# Fitting a nanobody to a glutaredoxin domain

The surface covered by this nanobody ran from a helix of the target across neighbouring β-strands and into the surrounding loops, mixing nonpolar and charged side chains. The target was a glutaredoxin domain-containing protein from saccharomyceta, possibly a single domain of it.

Target sequence: MRVRILAVFSKSTCPYCRAAKSLLREKGASFHVVELDQVANVIDDGPEIQAALAELTGQRTVPNIFINKKHIGGNSDLQAKKKELPDLLKEAGAV

Starting nanobody: QVQLQESGGGLVQPGGSLRLSCAASGTTSRGGFMGWYRQAPGKERELVASILGEVLEIYAESVEGRFTISRDNVKNTLYLQMNSLKPEDTAMYYCRDFIGNSWGQGTQVTVSS

Backbone model:
Amino acid sequence: MRVRILAVFSKSTCPYCRAAKSLLREKGASFHVVELDQVANVIDDGPEIQAALAELTGQRTVPNIFINKKHIGGNSDLQAKKKELPDLLKEAGAV
Amino acid sequence: QVQLQESGGGLVQPGGSLRLSCAASGTTSRGGFMGWYRQAPGKERELVASILGEVLEIYAESVEGRFTISRDNVKNTLYLQMNSLKPEDTAMYYCRDFIGNSWGQGTQVTVSS
């Protein structure tokens, strides 16, 4: 079974989260979004997931982005990789 | 409160394999965020692998490609398949549930040539 290759941990009201998702959509990426402020199926776990991600990666902020099981960072980190994104997404199987 | 019980540790030769299990008992959602840590003598406890549902798996660089984390939602059991074991993998291995910050008591893995 293949685990999800591209994940964006996001909050629905976050402009930087929208920017990251827009770039990924522009590149035609298939990705999973976890909206930490709207995680109805995981109930009230959003803040706890965010805290765990901060412990595991050193980053509490959103967007918190992972490609091919590797931590990319936030929106600025993703935008800085714009030229590499087509290859990164192809290697991850997200396009 | 979630209770976690690890098993499957033991003595194995280099190049061998082990499968660790972590049985979760209690009342919480087991589809959350869980992981494996290890602590070798004289070292700090370190992350080995973590899993969040079918969304995310994170591995320490030292075990990537050799270890696989997985979860059986029916049995509420977290697994760590450890292949190509090296003496450097010798440690006490602990299961953790991030959502409740619960830890197991640990299971010893010893890789000895």
């Amino acid at each position: 079974m293949r685990v999800r290759i591209l994940a964006v941990f996001s909050k629905s009201t976050c402009p930087y989260c929208r920017a990251a998702k827009s770039l990924l959509r522009e590149k035609g990426a298939s990705f999973h979004v976890v909206e930490l402020d709207q995680v109805a199926n995981v109930i009230d776990d959003g803040p706890e997931i965010q805290a765990a991600l901060a412990e595991l990666t050193g980053q509490r902020t959103v967007p918190n982005i992972f490609i091919n099981k590797k931590h990319i960072g936030g929106n600025s980190d993703l935008q800085a990789k714009k030229k590499e994104l087509p290859d990164l997404l192809k290697e991850a199987g997200a396009v | 409160q979630v209770q976690l019980q690890e098993s499957g540790g033991g003595l194995v030769q280099p190049g061998g394999s082990l499968r660790l299990s972590c049985a979760a008992s209690g009342t919480t959602s087991r589809g959350g965020f869980m992981g494996w840590y290890r602590q070798a003598p004289g070292k700090e406890r370190e992350l080995v692998a973590s899993i969040l549902g079918e969304v995310l798996e994170i591995y320490a660089e030292s075990v990537e490609g050799r270890f696989t984390i997985s979860r059986d939602n029916v049995k509420n059991t977290l697994y760590l398949q450890m292949n190509s074991l090296k003496p450097e993998d010798t440690a006490m291995y602990y299961c953790r549930d991030f959502i409740g910050n619960s830890w197991g008591q640990g299971t010893q893995v010893t890789v000895s040539s």

Residues are numbered sequentially along each chain, with no antibody numbering scheme. Every structure and every effect on binding described here was computed, not measured. Each trial made several changes to the nanobody and was compared with the parent sequence, the best design up to that point.

## Trial 1: E54→D + V55→I + F98→L

Think of E54→D + V55→I + F98→L as a predicted upgrade to binding. In CDR2, D54 still touched target M1 but lost a backbone hydrogen bond to R4, while I55 kept valine's partners, target H32 and V34. In CDR3, L98 replaced a ring against the target helix at A52 and L56, and neighbouring I99 gained target I49. The aliphatic side chains may have fitted more snugly. All three changes entered the parent sequence.

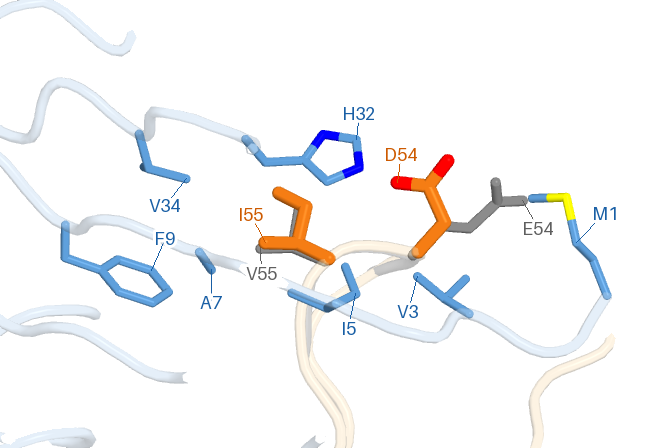
V55→I and E54→D near target M1, H32 and V34, with old side chains gray, new ones orange and target residues blue. The close-ups each come from a single predicted structure, whose polar contacts are dashed; a bond that most other predictions lack is treated as absent in the text.

## Trial 2: F33→L + I55→Q + L98→P

Upon F33→L + I55→Q + L98→P, the complex was predicted to form far less readily. No reliable binding arrangement emerged. In the parent sequence, CDR1's F33 covered target I49, A52, L53 and L56. Shrinking it, making position 55 polar and constraining CDR3 with proline disturbed three packing sites together, so blame could not be assigned. The changes were dropped.

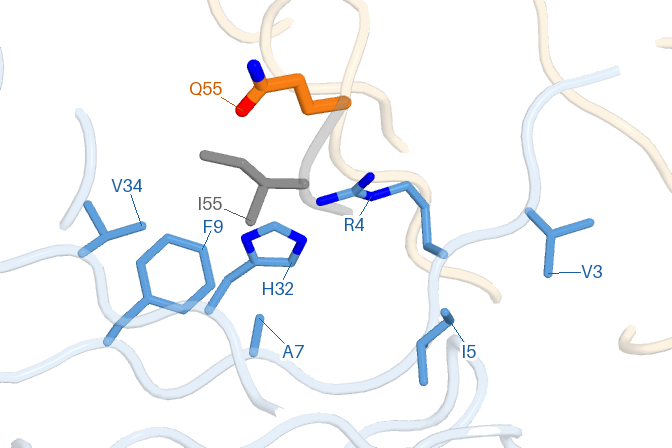
I55→Q beside target F9, H32 and V34.

## Trial 3: G31→I + L56→S + G100→K

The predicted interaction between the target and the G31→I + L56→S + G100→K variant benefited. The nanobody shifted position. Where CDR1's glycine had grazed target V42, I31 packed against F9, D44 and I49. Binder S56 gave up leucine's contact with target F9, kept F66 and hydrogen-bonded to the K69 backbone. In CDR3, previously unengaged position 100 now bonded to the backbone of target V42 and I43. New packing and polar anchors plausibly both helped, and all were carried forward.

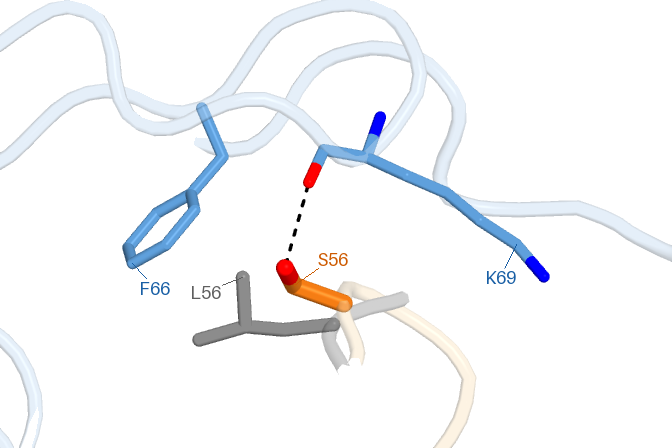
L56→S near target F66 and K69, with the old binder laid onto the new pose.

## Trial 4: R30→Y + I31→H + I99→K

Think of R30→Y + I31→H + I99→K as a large downgrade to predicted binding. The modelled nanobody found no convincing placement. Binder R30 had rested on target I43, and both isoleucines had touched target I49. Putting polar or charged groups against that nonpolar side chain may have been costly. The parent sequence stayed.

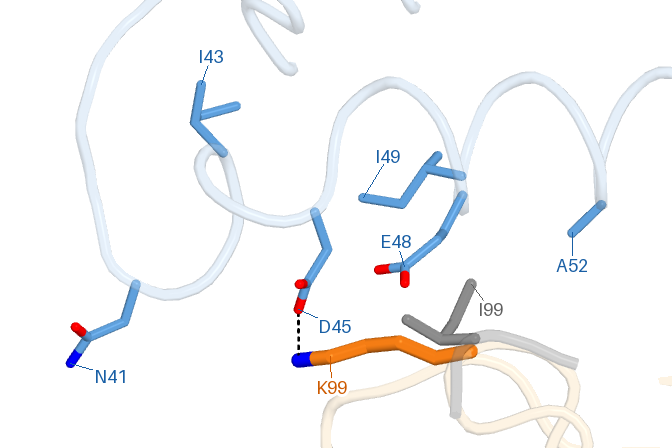
I99→K beside target D45, E48 and I49.

## Trial 5: I55→Q + S56→D + I58→M

Upon I55→Q + S56→D + I58→M, the modelled complex formed much less readily. The nanobody moved again. Binder I55 had by now been lying on target R4, A7, F9 and F66, but glutamine kept only R4, with a hydrogen bond. D56 left target F66 and K69, and M58 traded target L56 for F66. Lost nonpolar coverage of the strands was a likely cost, and the set was rejected.

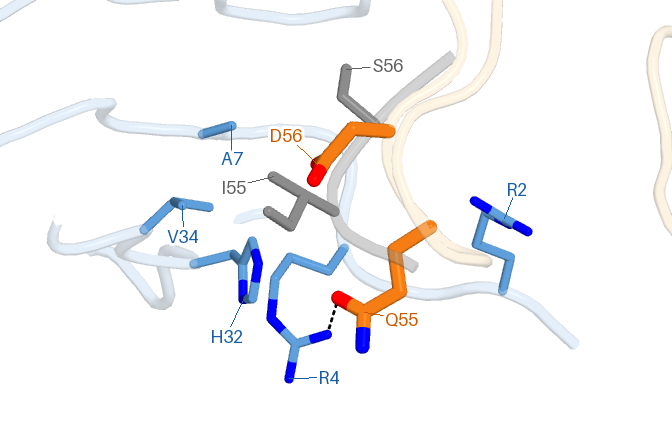
I55→Q and S56→D near target R4, A7 and H32, with the old binder laid onto the new pose.

## Trial 6: E57→D + L98→W + I99→N

The interaction with the E57→D + L98→W + I99→N variant was predicted to suffer badly. D57 preserved the salt bridge to target K69, and W98 kept leucine's partners while adding a hydrogen bond to target E55. However, N99 lost isoleucine's packing on target E48 and I49, and binder I31 came off target F9. The extra bond apparently could not repay the lost packing. None was kept.

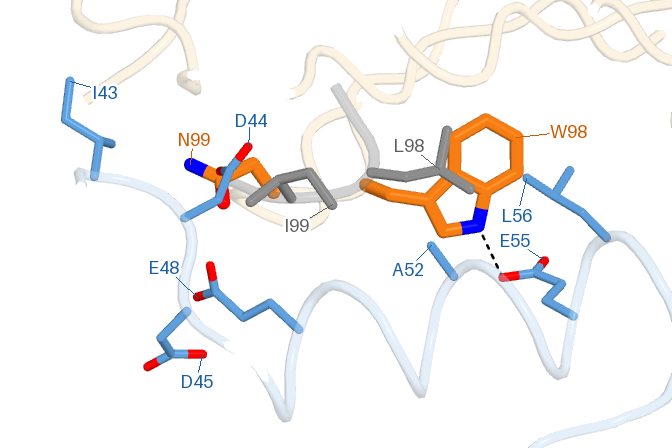
L98→W and I99→N near target E48, A52, E55 and L56.

## Trial 7: F33→I + L52→I

Think of F33→I + L52→I as an expected upgrade to binding. Phenylalanine had touched target F9, I49, A52 and L53, whereas I33 touched only A52. In CDR2, I52 added target L53 to leucine's L56 and F66, and binder K100 gained a salt bridge to target D45. A smaller residue at 33 may have let its neighbours settle better, though the contacts did not establish this. Both changes joined the parent sequence.

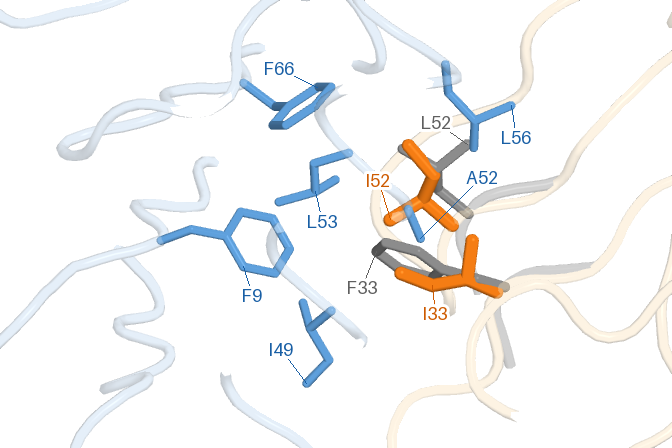
F33→I and L52→I near target A52, L53, L56 and F66.

## Trial 8: S56→A + E57→D + I99→V

Upon S56→A + E57→D + I99→V, the complex was predicted to form about as readily. A56 lost the hydrogen bond to target K69 but still packed there and on F66, and D57 retained the salt bridge. V99 kept target I49 while releasing D45 and E48. Modest trimming seemed tolerable with the main packing and charge pairing intact. The parent sequence was retained.

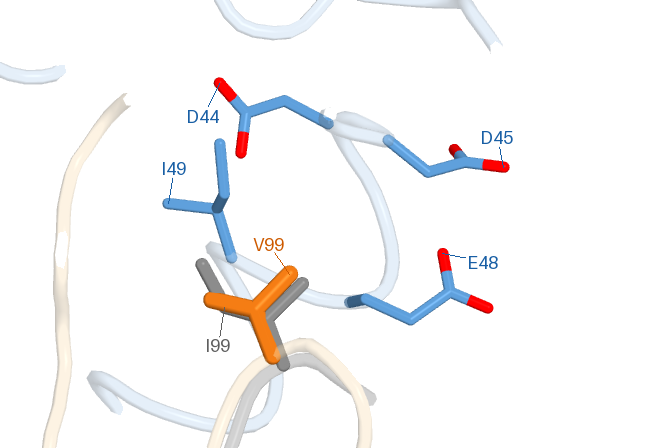
I99→V beside target D45, E48 and I49.

## Trial 9: I31→V + I33→W + I52→Y

The computed interaction with the I31→V + I33→W + I52→Y variant suffered greatly. W33 spread along the target helix from I49 to L56, but Y52 exchanged target L53, L56 and F66 for F9, and V31 lost its hold on target F9 and I49. Binder I55 also left target F66. Two large rings may have crowded out their neighbours' packing. The set was discarded.

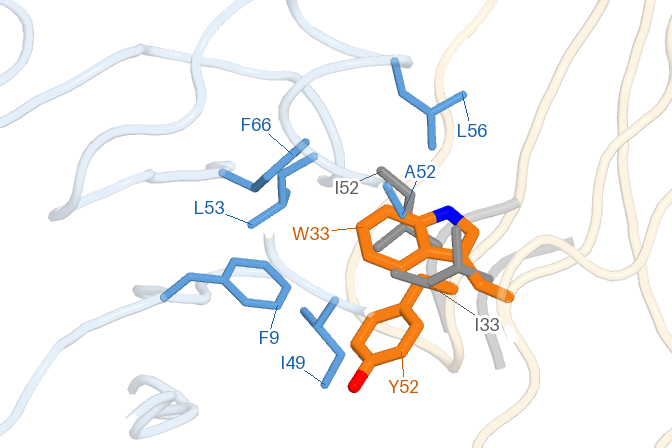
I33→W and I52→Y near target F9, L53, L56 and F66.

## Trial 10: R30→A + I58→L

Think of R30→A + I58→L as roughly neutral for predicted binding. Position 30 exchanged packing on target V42 for a backbone hydrogen bond to D44, which needs no long side chain. L58 touched target L56 just as isoleucine had. Arginine seemed to contribute little in this arrangement, and the parent sequence stood.

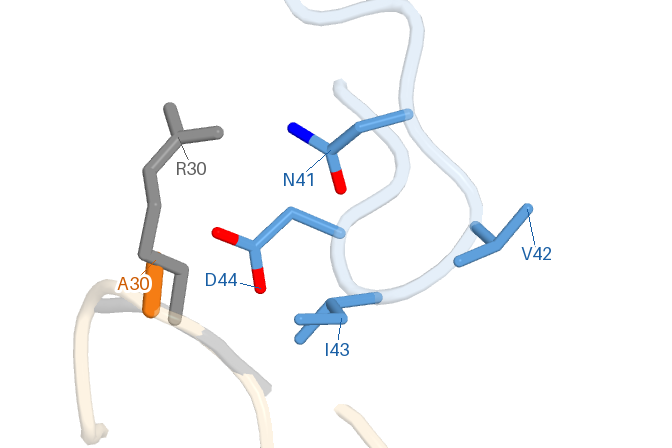
R30→A beside target V42, I43 and D44.

## Trial 11: R30→Q + I55→Q + E57→W

Upon R30→Q + I55→Q + E57→W, the complex was expected to form far less readily. Q30 left target V42 and only brushed D45. Q55 abandoned target A7, F9 and F66 for H32, while W57 lay against target R2, R4 and K69 without glutamate's salt bridge. CDR2 thus lost both nonpolar packing and a charge pair, either of which could have mattered. The changes were dropped.

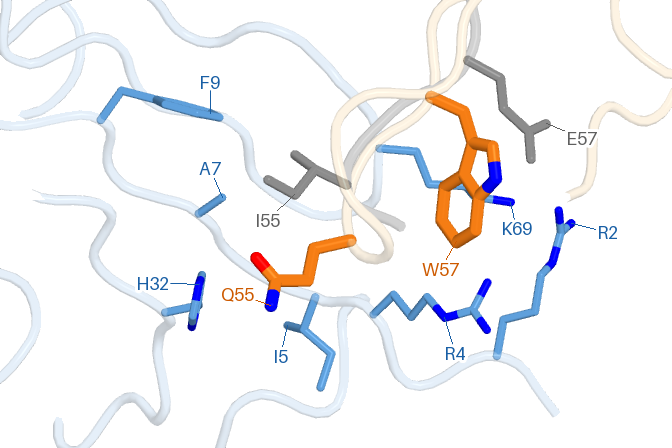
I55→Q and E57→W near target R4, F9, H32 and K69.

## Trial 12: S56→A + R96→H + L98→Y

The modelled interaction with the S56→A + R96→H + L98→Y variant suffered. A56 again lost its hydrogen bond, and Y98 added target E55 to leucine's contacts. In CDR3, the shorter, mostly uncharged H96 lost arginine's salt bridge to target E55, and framework Y37 lost its hydrogen bond to the same glutamate. Since A56 had appeared in a neutral trial, suspicion fell on the CDR3 changes. Nothing was carried forward.

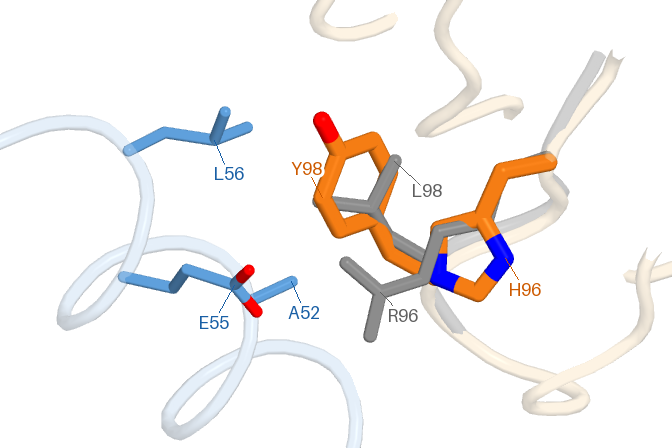
L98→Y and R96→H beside target A52, E55 and L56.

## Trial 13: G53→S + I58→G + I99→V

Think of G53→S + I58→G + I99→V as an upgrade to modelled binding. S53 gave CDR2 a hydrogen bond to target R4 where glycine had made no lasting contact. G58 let go of target L56, and V99 kept D45, E48 and I49. Binder R30 moved from target V42 to A40, bonding to the E35 and Q38 backbone and pairing with D45, while K100 lost its bridge to D45. The new polar contacts probably outweighed the losses. This became the parent sequence.

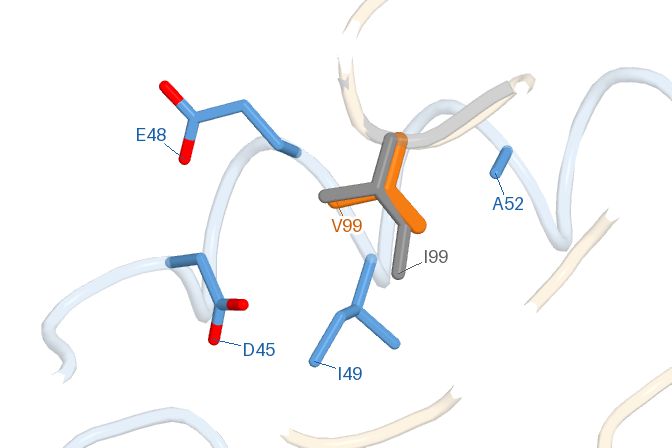
I99→V beside target D45, E48 and I49.

## Trial 14: R30→G + L98→G

Upon R30→G + L98→G, the predicted complex formed much less readily. G30 replaced arginine's network with a backbone hydrogen bond to target D44. G98 scarcely reached the target helix, where leucine had covered A52, E55 and L56. Arginine had more to lose than in trial 10, but the two deletions of side chains could not be separated. Both were rejected.

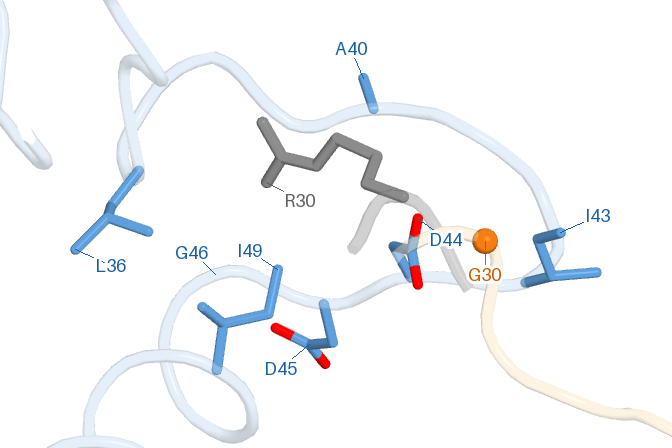
R30→G near target A40, D44 and D45.

## Trial 15: E57→Y + L98→G

The interaction with the E57→Y + L98→G variant was computed to suffer severely. Y57 offered target K69 a hydrogen bond in place of a salt bridge, and G98 again left the helix poorly covered. Binder R30, though unchanged, lost its bonds to target E35 and Q38. Two large losses sharing G98 suggested that this position needed a side chain. The parent sequence stayed.

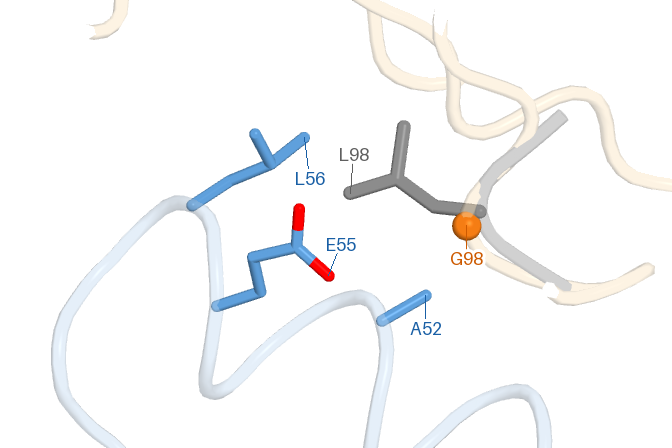
L98→G beside target A52, E55 and L56.

## Trial 16: I31→R + S50→A + E57→L

Think of I31→R + S50→A + E57→L as a major predicted downgrade to binding. The nanobody shifted. R31 kept target V34 and I49 and paired with D45, but took over the E35 and Q38 backbone bonds from binder R30. A50 still touched target L56, while L57 left target K69 for F9 and F66. The new arginine seemingly just replaced existing bonds while a charge pair was lost. None was kept.

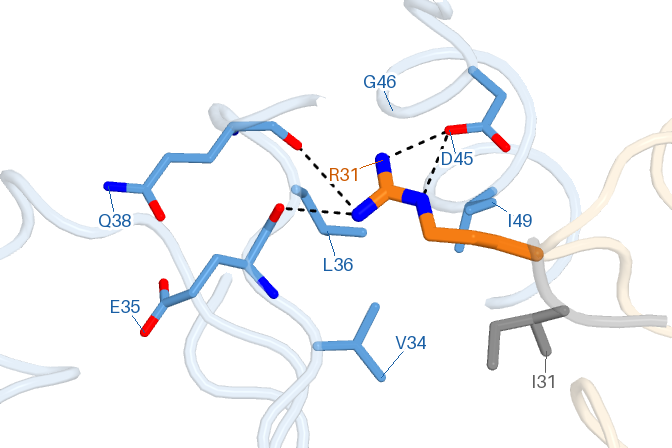
I31→R near target E35, Q38, D45 and I49.

## Trial 17: T28→A + I52→L + I55→R

Upon T28→A + I52→L + I55→R, the complex was modelled as forming far less readily. CDR1's position 28 only grazed target I43 either way, and L52 traded target L56 for F9. R55 left target A7, F9 and F66 to hydrogen-bond with H32. As with glutamine, a polar side chain appeared ill suited to that nonpolar patch. The set was discarded.

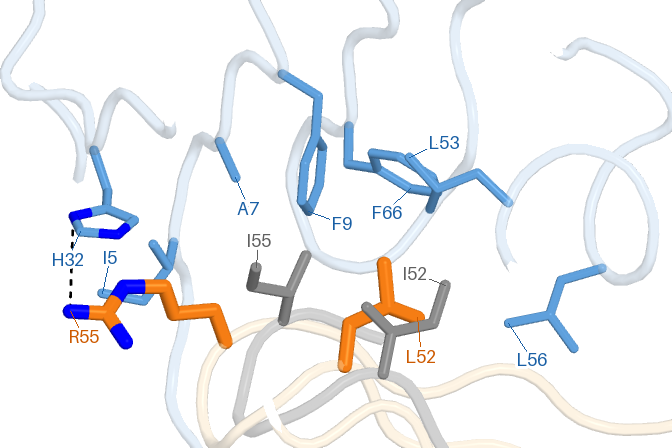
I55→R and I52→L near target F9, H32, L56 and F66.

## Trial 18: S50→G + D54→W + R96→T

The predicted interaction with the S50→G + D54→W + R96→T variant suffered heavily. G50 nearly lost target L56. Binder D54 had held target R4 through a salt bridge and a backbone hydrogen bond, but tryptophan lay on H32 instead. T96 made no lasting contact in place of the bridge to target E55. Removing two charge pairs was the likely cost, and the changes were dropped.

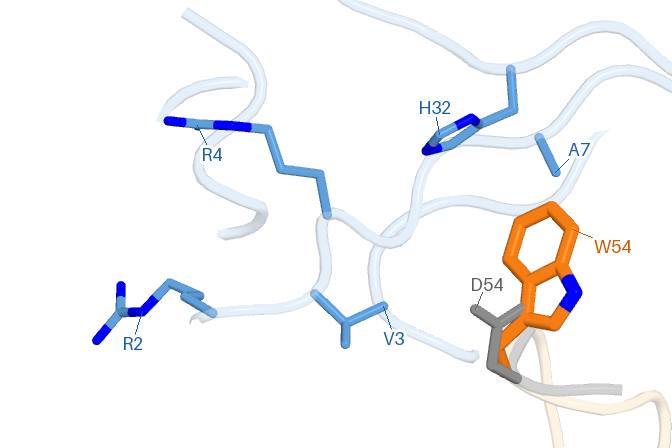
D54→W near target R4 and H32.

## Trial 19: I33→K + R96→M

Think of I33→K + R96→M as a steep downgrade to expected binding. No dependable complex was predicted. Lysine put a charge where isoleucine had met target A52 and L53, and methionine removed the charge that had paired with target E55. Either mismatch could have been responsible. The parent sequence remained.

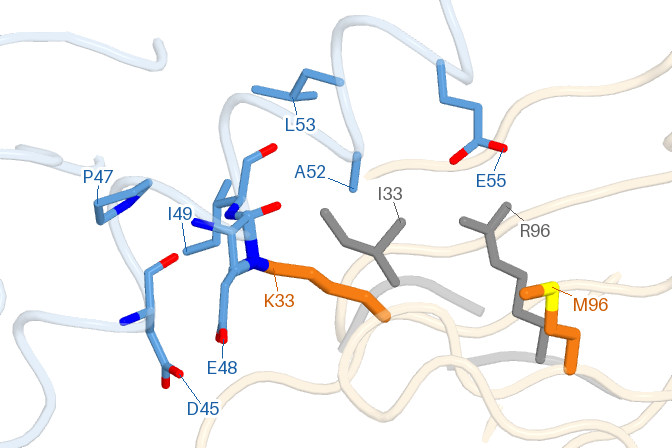
I33→K and R96→M near target A52, L53 and E55.

## What this target wants from a binder

The best design came from trial 13 and carried the changes of trials 1, 3, 7 and 13. It was predicted to bind far better than the starting nanobody, with a confidently modelled interface.

Final nanobody: QVQLQESGGGLVQPGGSLRLSCAASGTTSRIGIMGWYRQAPGKERELVASIISDISEGYAESVEGRFTISRDNVKNTLYLQMNSLKPEDTAMYYCRDLVKNSWGQGTQVTVSS

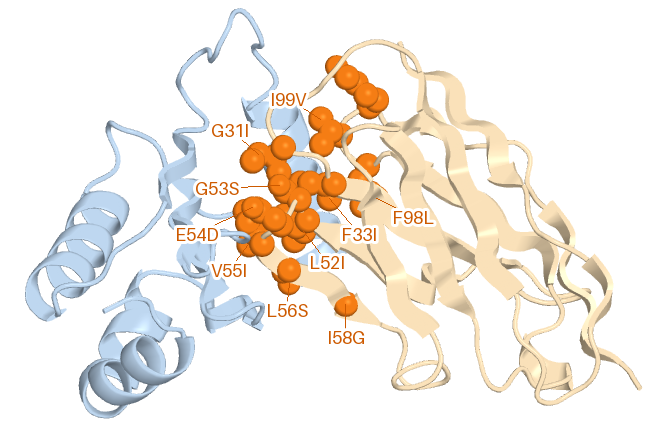
The final complex, with the target pale blue, the binder pale orange and side chains differing from the start as orange spheres.

The predictions favored medium-sized aliphatic side chains across the centre of the interface. Binder I31, I33, L98 and V99 covered the target helix from I49 to L56, I52 spanned that helix and F66, and I55 covered A7, F9 and F66.

Around this core they favored matched charges: binder R30 with target D45 and the nearby backbone, D54 with target R4, an acid at 57 with target K69, and R96 with target E55. Small residues suited binder positions 53 and 56, and position 58 could do without a side chain.

The predictions disfavored variants with polar or charged residues at binder positions 31, 33 or 55, large rings at both 33 and 52, glycine at 98, or lost charges at 54, 57 or 96. Because changes always came in groups, these preferences remain inferences, best supported where the same pattern recurred.